# A minibinder for a TlpA family reductase from Bacteroides

A phenylalanine on one of the target's helices marks this site, resting against the middle helix of the binder. The target is a TlpA family protein disulfide reductase from Bacteroides, possibly a single domain of it, and the binder is a 64-residue miniprotein. All structures and outcomes here are predictions from a model, untested by experiment.

Target sequence: MKDTAGKEWGNAEVSGRPMVLNFWYTSCGPCIGEMPELNKWVELYPDVTYLATTFDSAAQIKKIVESRPFRFTQIADELFFFDTFHVSGMPVTILTDKKGIIRHIEEGTGMAKLRYMTDLLKRMVEE

Starting binder: GESEEEREKRILEEMKKVFEAAREGKITFAEFYDKMKELWEQVKGSTKARYWLSKLFAELLKKQ

Here is the predicted structure of the unmutated complex.
Amino acid sequence: MKDTAGKEWGNAEVSGRPMVLNFWYTSCGPCIGEMPELNKWVELYPDVTYLATTFDSAAQIKKIVESRPFRFTQIADELFFFDTFHVSGMPVTILTDKKGIIRHIEEGTGMAKLRYMTDLLKRMVEE
Amino acid sequence: GESEEEREKRILEEMKKVFEAAREGKITFAEFYDKMKELWEQVKGSTKARYWLSKLFAELLKKQ
């Protein structure tokens, strides 16, 4: 996976830290609605890799994040994940532990789902 | 010998196995990503395969 600044995010880049991978798109209201809570994770747990991936272009991302801060590393133009994870349940959030093992996949968003993922993220950081 | 439809179904079944292995903790996310991308490259030009892929993974996401 390559971010909008050109950095590659492969196994070596994510190894040894928990990872949060968020699938979103720029016209997804629920995706945008959860960003303030996701941004709190970045502040609270800096030793985690935070990636946001979308099929939208870097220009489309920039237009939204200029007024709606989203502090995840942005991966644009990604078609593979969206063919793999059907868009009917966006956002999708994958949490992996320090060993790179998937611990949770969340479809959709909401206070209960965000609370669950926050608790899991805290546990994974402490493991 | 294998028809295009048979090939596509075989690839989609392998994708299902890879996804399940990742969910079960048998492979890492990095291994899952690499294997899935390789398989997806083999079917991404097929509208039928893309449709079946989207339905397959929607079902798999519901099973967690």
């Amino acid at each position: 996976m390559k971010d909008t600044a050109g950095k590659e995010w492969g196994n070596a880049e994510v190894s040894g830290r928990p990872m949060v991978l968020n699938f979103w798109y720029t016209s997804c209201g629920p995706c945008i609605g959860e960003m303030p809570e996701l941004n709190k994770w970045v502040e609270l747990y800096p030793d985690v890799t935070y990636l946001a991936t979308t099929f939208d272009s870097a220009a489309q991302i920039k237009k939204i994040v200029e007024s709606r801060p989203f502090r995840f590393t942005q991966i644009a133009d990604e078609l593979f994940f969206f063919d793999t994870f059907h868009v009917s349940g966006m956002p999708v959030t994958i949490l992996t532990d320090k060993k790179g093992i998937i611990r949770h996949i969340e479809e959709g968003t909401g206070m209960a789902k965000l609370r669950y993922m926050t608790d899991l993220l805290k546990r994974m950081v402490e493991e | 010998g294998e028809s295009e439809e048979e090939r596509e179904k075989r690839i989609l079944e392998e994708m299902k196995k890879v996804f399940e292995a990742a969910r079960e903790g048998k492979i890492t996310f990095a291994e899952f990503y690499d294997k899935m991308k390789e398989l997806w490259e083999q079917v991404k030009g097929s509208t039928k395969a893309r449709y079946w892929l989207s339905k397959l993974f929607a079902e798999l996401l519901k099973k967690q």

That phenylalanine is target F80, initially touched by binder Y33, M36, K37 and W40. Nearby, binder F29 sits among target M19, L21, F81, T96 and I102, while the binder's third helix runs past target D83 to H86 and on to I105. Each candidate carries mutations to the best design so far and is compared with it.

1. A22V, T28Y, M36L and R50Y together rank far worse. Binder Y28 gains hydrogen bonds around target S15, but position 50 loses its salt bridge to target D83. The binder shifts, and its F19 and R23 leave target I105, so the local gains may come at the expense of the overall fit.

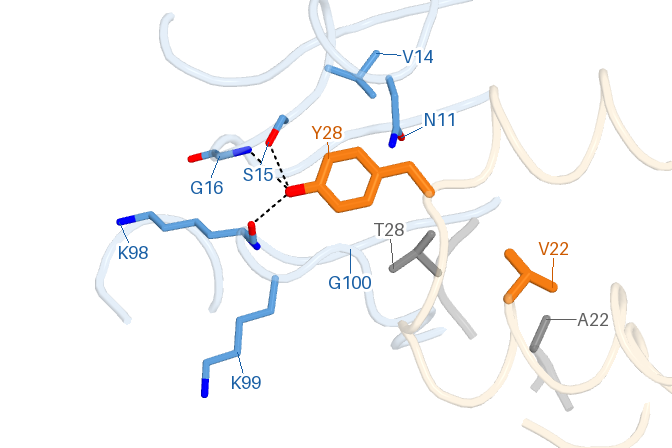
T28Y and A22V near target N11, S15 and K99, with old side chains gray, new ones orange and target residues blue. These views use one predicted model apiece and draw its polar contacts as dashes; the text goes by what most predictions agree on, which may be fewer bonds.

2. With F19A, Y33L, R50V and L61M, predicted binding is greatly reduced. Binder A19 cannot reach target F85 or I105, L33 gives up target M1 and F80, and M61 lets go of target F85. The salt bridge to target D83 also goes. Several scattered losses probably add up.

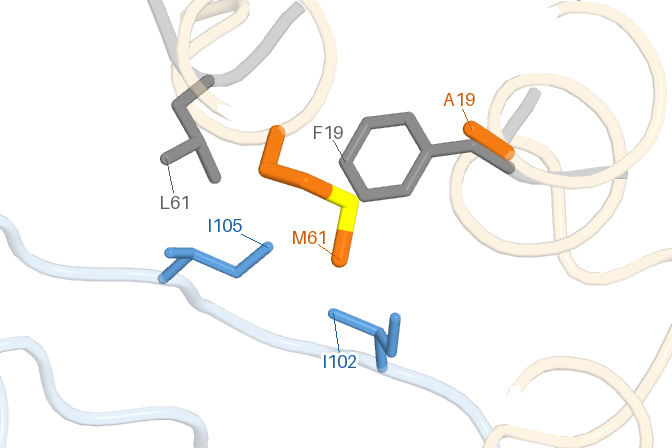
L61M and F19A near target I102 and I105, with the old binder superimposed on the new pose.

3. The candidate carrying F29R, A30E, Y33K and R50K ranks far worse. It cannot be placed on the target with confidence, so its contacts are uncertain. A plausible cause is that charged side chains replace two aromatic rings facing largely nonpolar surface, where burying a charge is costly.

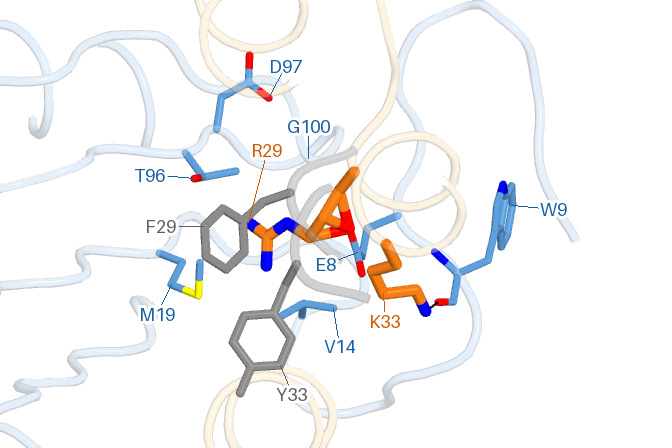
F29R and Y33K with target W9, V14, M19 and T96.

4. F32S, K37R, R50N and F57L leave predicted binding essentially unchanged. Binder R37 forms a salt bridge with target E78 and L57 adds contact with target F81, while N50 only grazes target D83. Gains may offset losses, and the D83 salt bridge appears dispensable. The starting design stays in place.

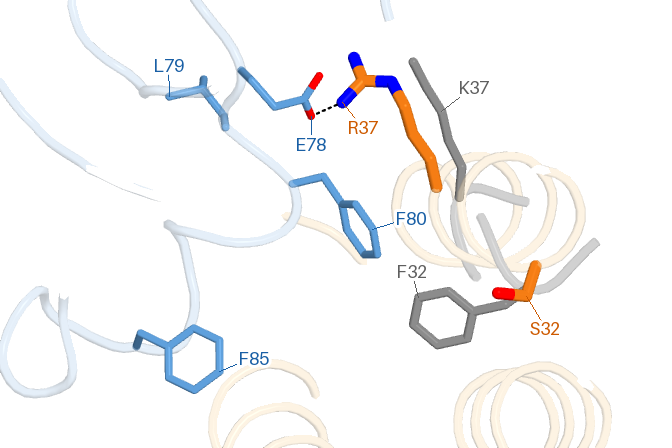
K37R and F32S with target E78, F80 and F85.

5. A21L with E31Q ranks better and becomes the best design so far. Neither position touches the target steadily, before or after. Elsewhere, binder Y33 gains a hydrogen bond to target E78 and binder F57 meets target F85. Any effect is presumably indirect, since the mutated residues' contacts do not explain it.

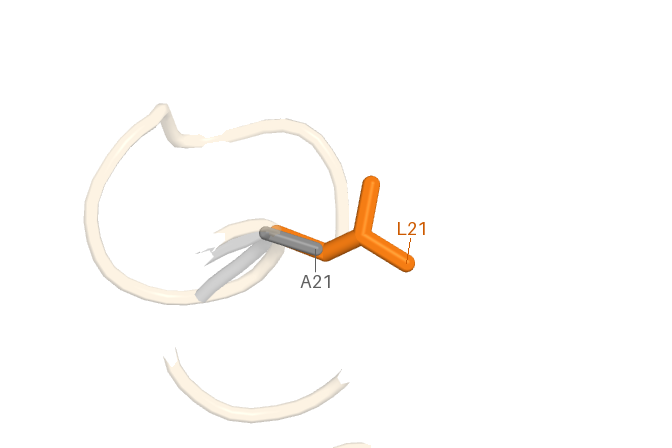
A21L, with no target residue close enough to be drawn.

6. Predicted binding falls sharply with A22L, Y33F, L61N and K62F. Binder F33 still lies against target F80 but lacks the hydroxyl that bonded to target E78. The polar N61 abandons target F85 and I105, and F62 finds no steady partner. The change at either 33 or 61 could contribute.

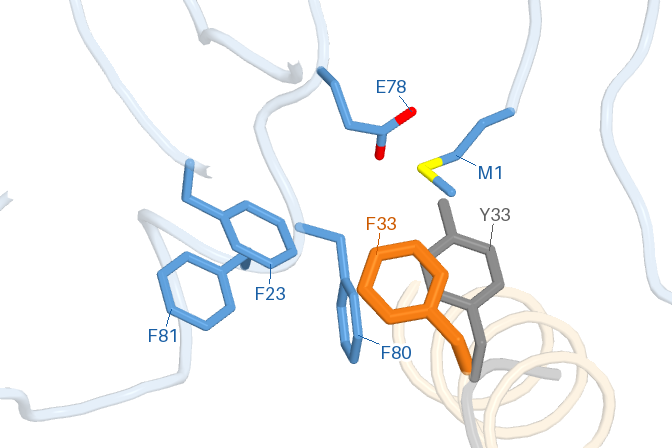
Y33F with target M1, F23, E78, F80 and F81.

7. R23Y and A30G rank far worse. Binder position 23 loses a marginal contact with target I105, and G30 scarcely reaches target N11, which the alanine touched. These small changes hardly explain so large a drop, though glycine may also destabilize the second helix.

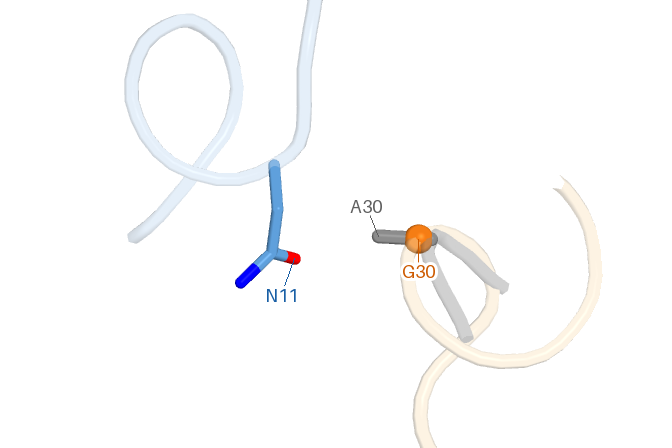
A30G beside target N11.

8. Combining A30M, W40Y, F57Y and L60I improves predicted binding, and all four are carried forward. The binder shifts. Its M30 extends beyond target N11 to M1, G10, V14 and M19, while Y57 covers target F85, V87 and I105 and hydrogen-bonds to E107. Binder Y40 retains tryptophan's hydrogen bond to target D83, and I60 merely brushes target I105. The wider reach at 30 and 57 may outweigh the lost salt bridge between binder R50 and target D83, though no mutation is tested alone.

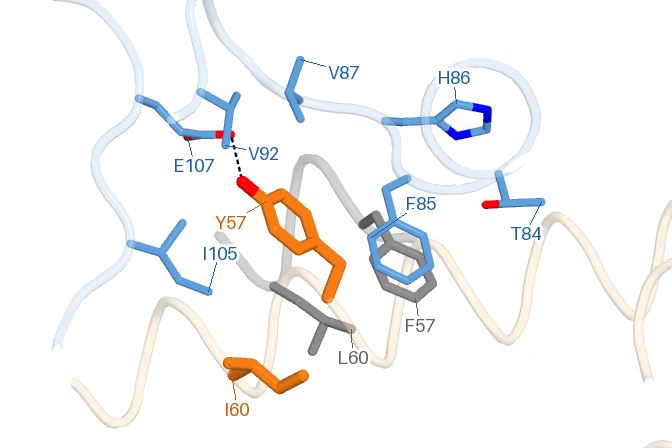
F57Y and L60I with target F85, V87, I105 and E107.

9. G25V, Q31T, Y40G and L53H give a candidate that ranks far worse. Binder T31 and H53 make hydrogen bonds to target N11 and T84, respectively, and V25 touches target I101. However, G40 vacates the surface over target F80, D83 and T84, and H53 leaves target F85. The new bonds apparently cannot repay the lost packing.

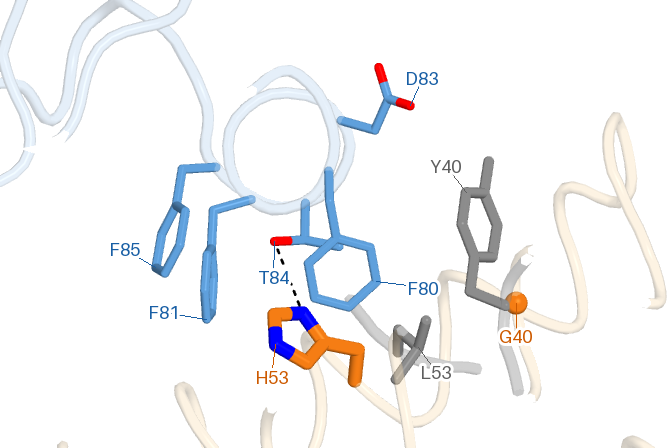
L53H and Y40G with target F80, D83, T84 and F85.

10. Predicted binding is reduced by Y57L and L61I. Binder I61 keeps the same partners as leucine, but L57 loses target V87, I105 and the hydrogen bond to E107. Leucine was tolerated here in candidate 4, where it replaced a phenylalanine without that reach, which suggests that tyrosine's extra contacts matter.

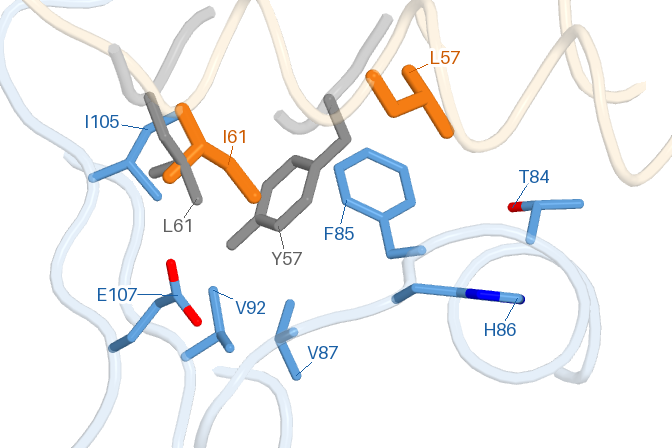
Y57L and L61I with target F85, V87, I105 and E107.

11. Y40Q, paired with L61I, ranks worse. Binder Q40 still touches target F80 and hydrogen-bonds to T84, but no longer engages D83. A flexible amide probably covers this patch less well than a ring. Because candidates 10 and 11 share L61I, that mutation may bear some of the cost in both.

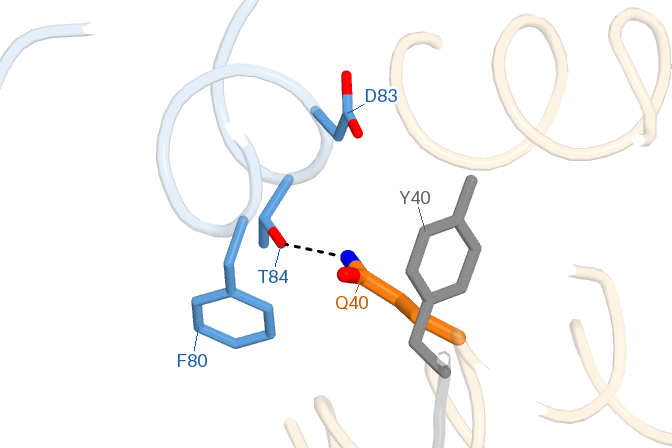
Y40Q with target F80, D83 and T84.

12. A large reduction in predicted binding follows Y33D, Y40F, L53Y and Y57G. Binder D33 keeps only target F81, F40 keeps only target F80, and G57 is left with glancing contacts. Binder Y53 hydrogen-bonds to target T84 but leaves F85. The removal of the tyrosines probably strips too much from the interface for that bond to offset.

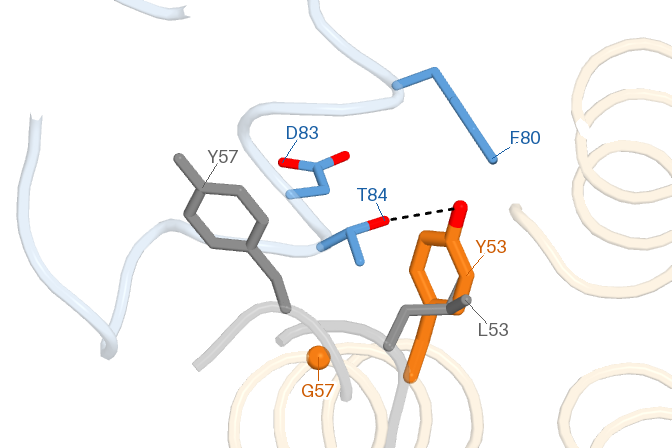
Y57G and L53Y near target F80, D83 and T84, with the old binder superimposed on the new pose.

13. The set T28S, R50T, L53Y and S54P ranks far worse. Binder S28 preserves the hydrogen bond to target N11, but T50 loses target D83, and Y53 leaves target F80 and F85. Binder P54 still touches target H86, although proline lacks a backbone NH and may distort the third helix.

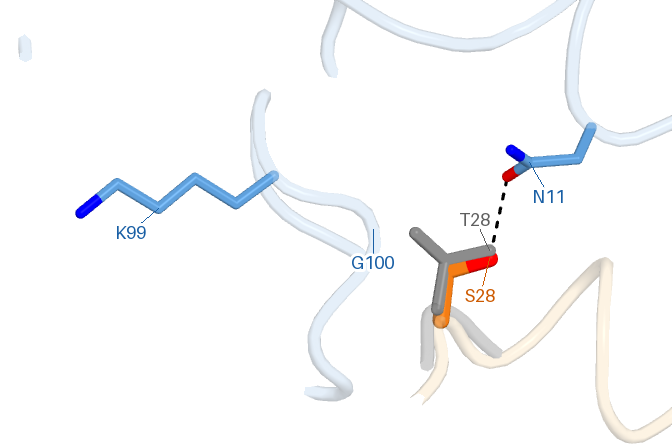
T28S with target N11, K99 and G100.

14. With K37H, R50S, Y57W and Q64L, the candidate ranks far worse. Binder H37 loses the salt bridge to target E78, S50 leaves target D83, and L64 loses the hydrogen bond to the backbone of target I105. Binder W57 contacts target F81 and F85 but gives up V87, I105 and E107, so a larger ring seems no substitute for tyrosine.

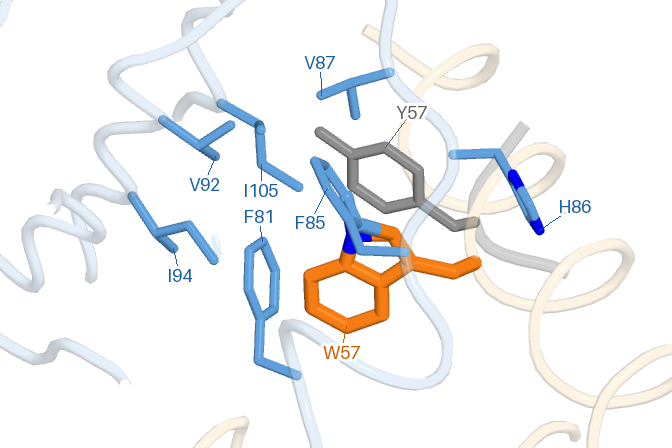
Y57W with target F81, F85, V87 and I105.

15. Predicted binding is improved with F19H, A22H, R50K and L61K, making this the best design so far. Binder K61 keeps leucine's contacts with target I105 and E107 and adds a salt bridge to E107. Lysine plausibly suits this spot by offering a hydrocarbon stem and a charged tip. Binder position 19 is already out of contact, and H22 and K50 only skim the target, though their share of the gain is unknown.

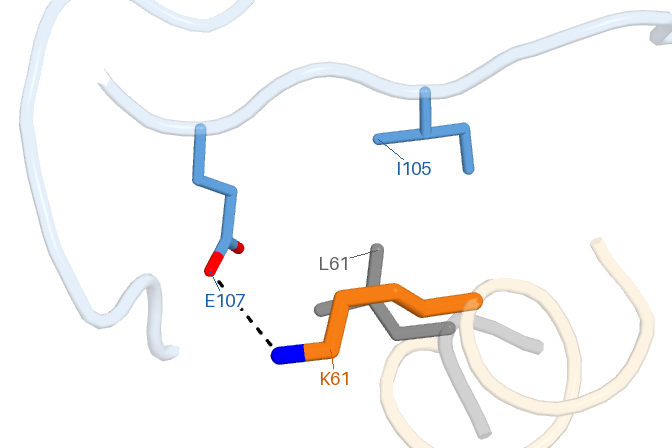
L61K with target I105 and E107.

16. F29H and Y33I greatly reduce predicted binding. Binder H29 keeps the backbone hydrogen bond to target G100 but loses M19, L21 and I94. Binder I33 retains target F81 while losing M1, F23 and F80. Smaller side chains, one of them more polar, probably leave this hydrophobic surface poorly filled.

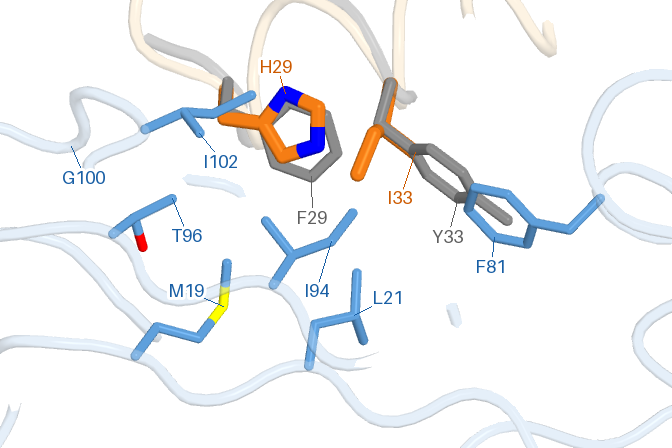
F29H and Y33I with target M19, L21, F81 and I94.

Candidate 15 is the best design overall and ranks far better than the start, with a confidently predicted interface. It carries A21L and E31Q from candidate 5, A30M, W40Y, F57Y and L60I from candidate 8, and its own F19H, A22H, R50K and L61K.

Final binder: GESEEEREKRILEEMKKVHELHREGKITFMQFYDKMKELYEQVKGSTKAKYWLSKLYAEIKKKQ

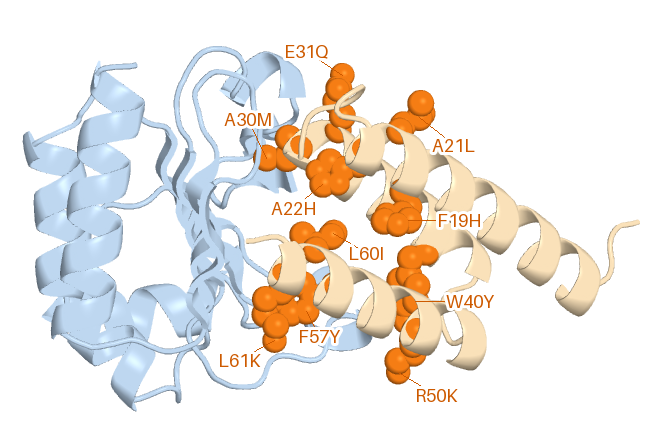
The final complex, with the target pale blue, the binder pale orange and side chains that differ from the start as orange spheres.

For this target, the predictions favor broad nonpolar packing with polar partners at its edges, although mutations always come in groups and individual roles are inferred. The binder's second helix supplies phenylalanine at 29 for target M19, L21, I94 and I102, and methionine at 30 for target M1, V14 and M19. Tyrosines at 33 and 40, helped by binder M36 and L53, cover the region around target F80. On the third helix, tyrosine at 57 spans target F85, V87 and I105 and hydrogen-bonds to E107.

At the edges, the models favor positive side chains at binder 37 and 61, facing target E78 and E107, and hydrogen bonds from binder T28 to target N11 and from binder Q64 to the target's backbone. A salt bridge to target D83 appears optional. They disfavor charged or smaller residues at binder 29 and 33, replacing the tyrosines at 33, 40 and 57, histidine or tyrosine at 53, and glycine or proline in the contacting helices.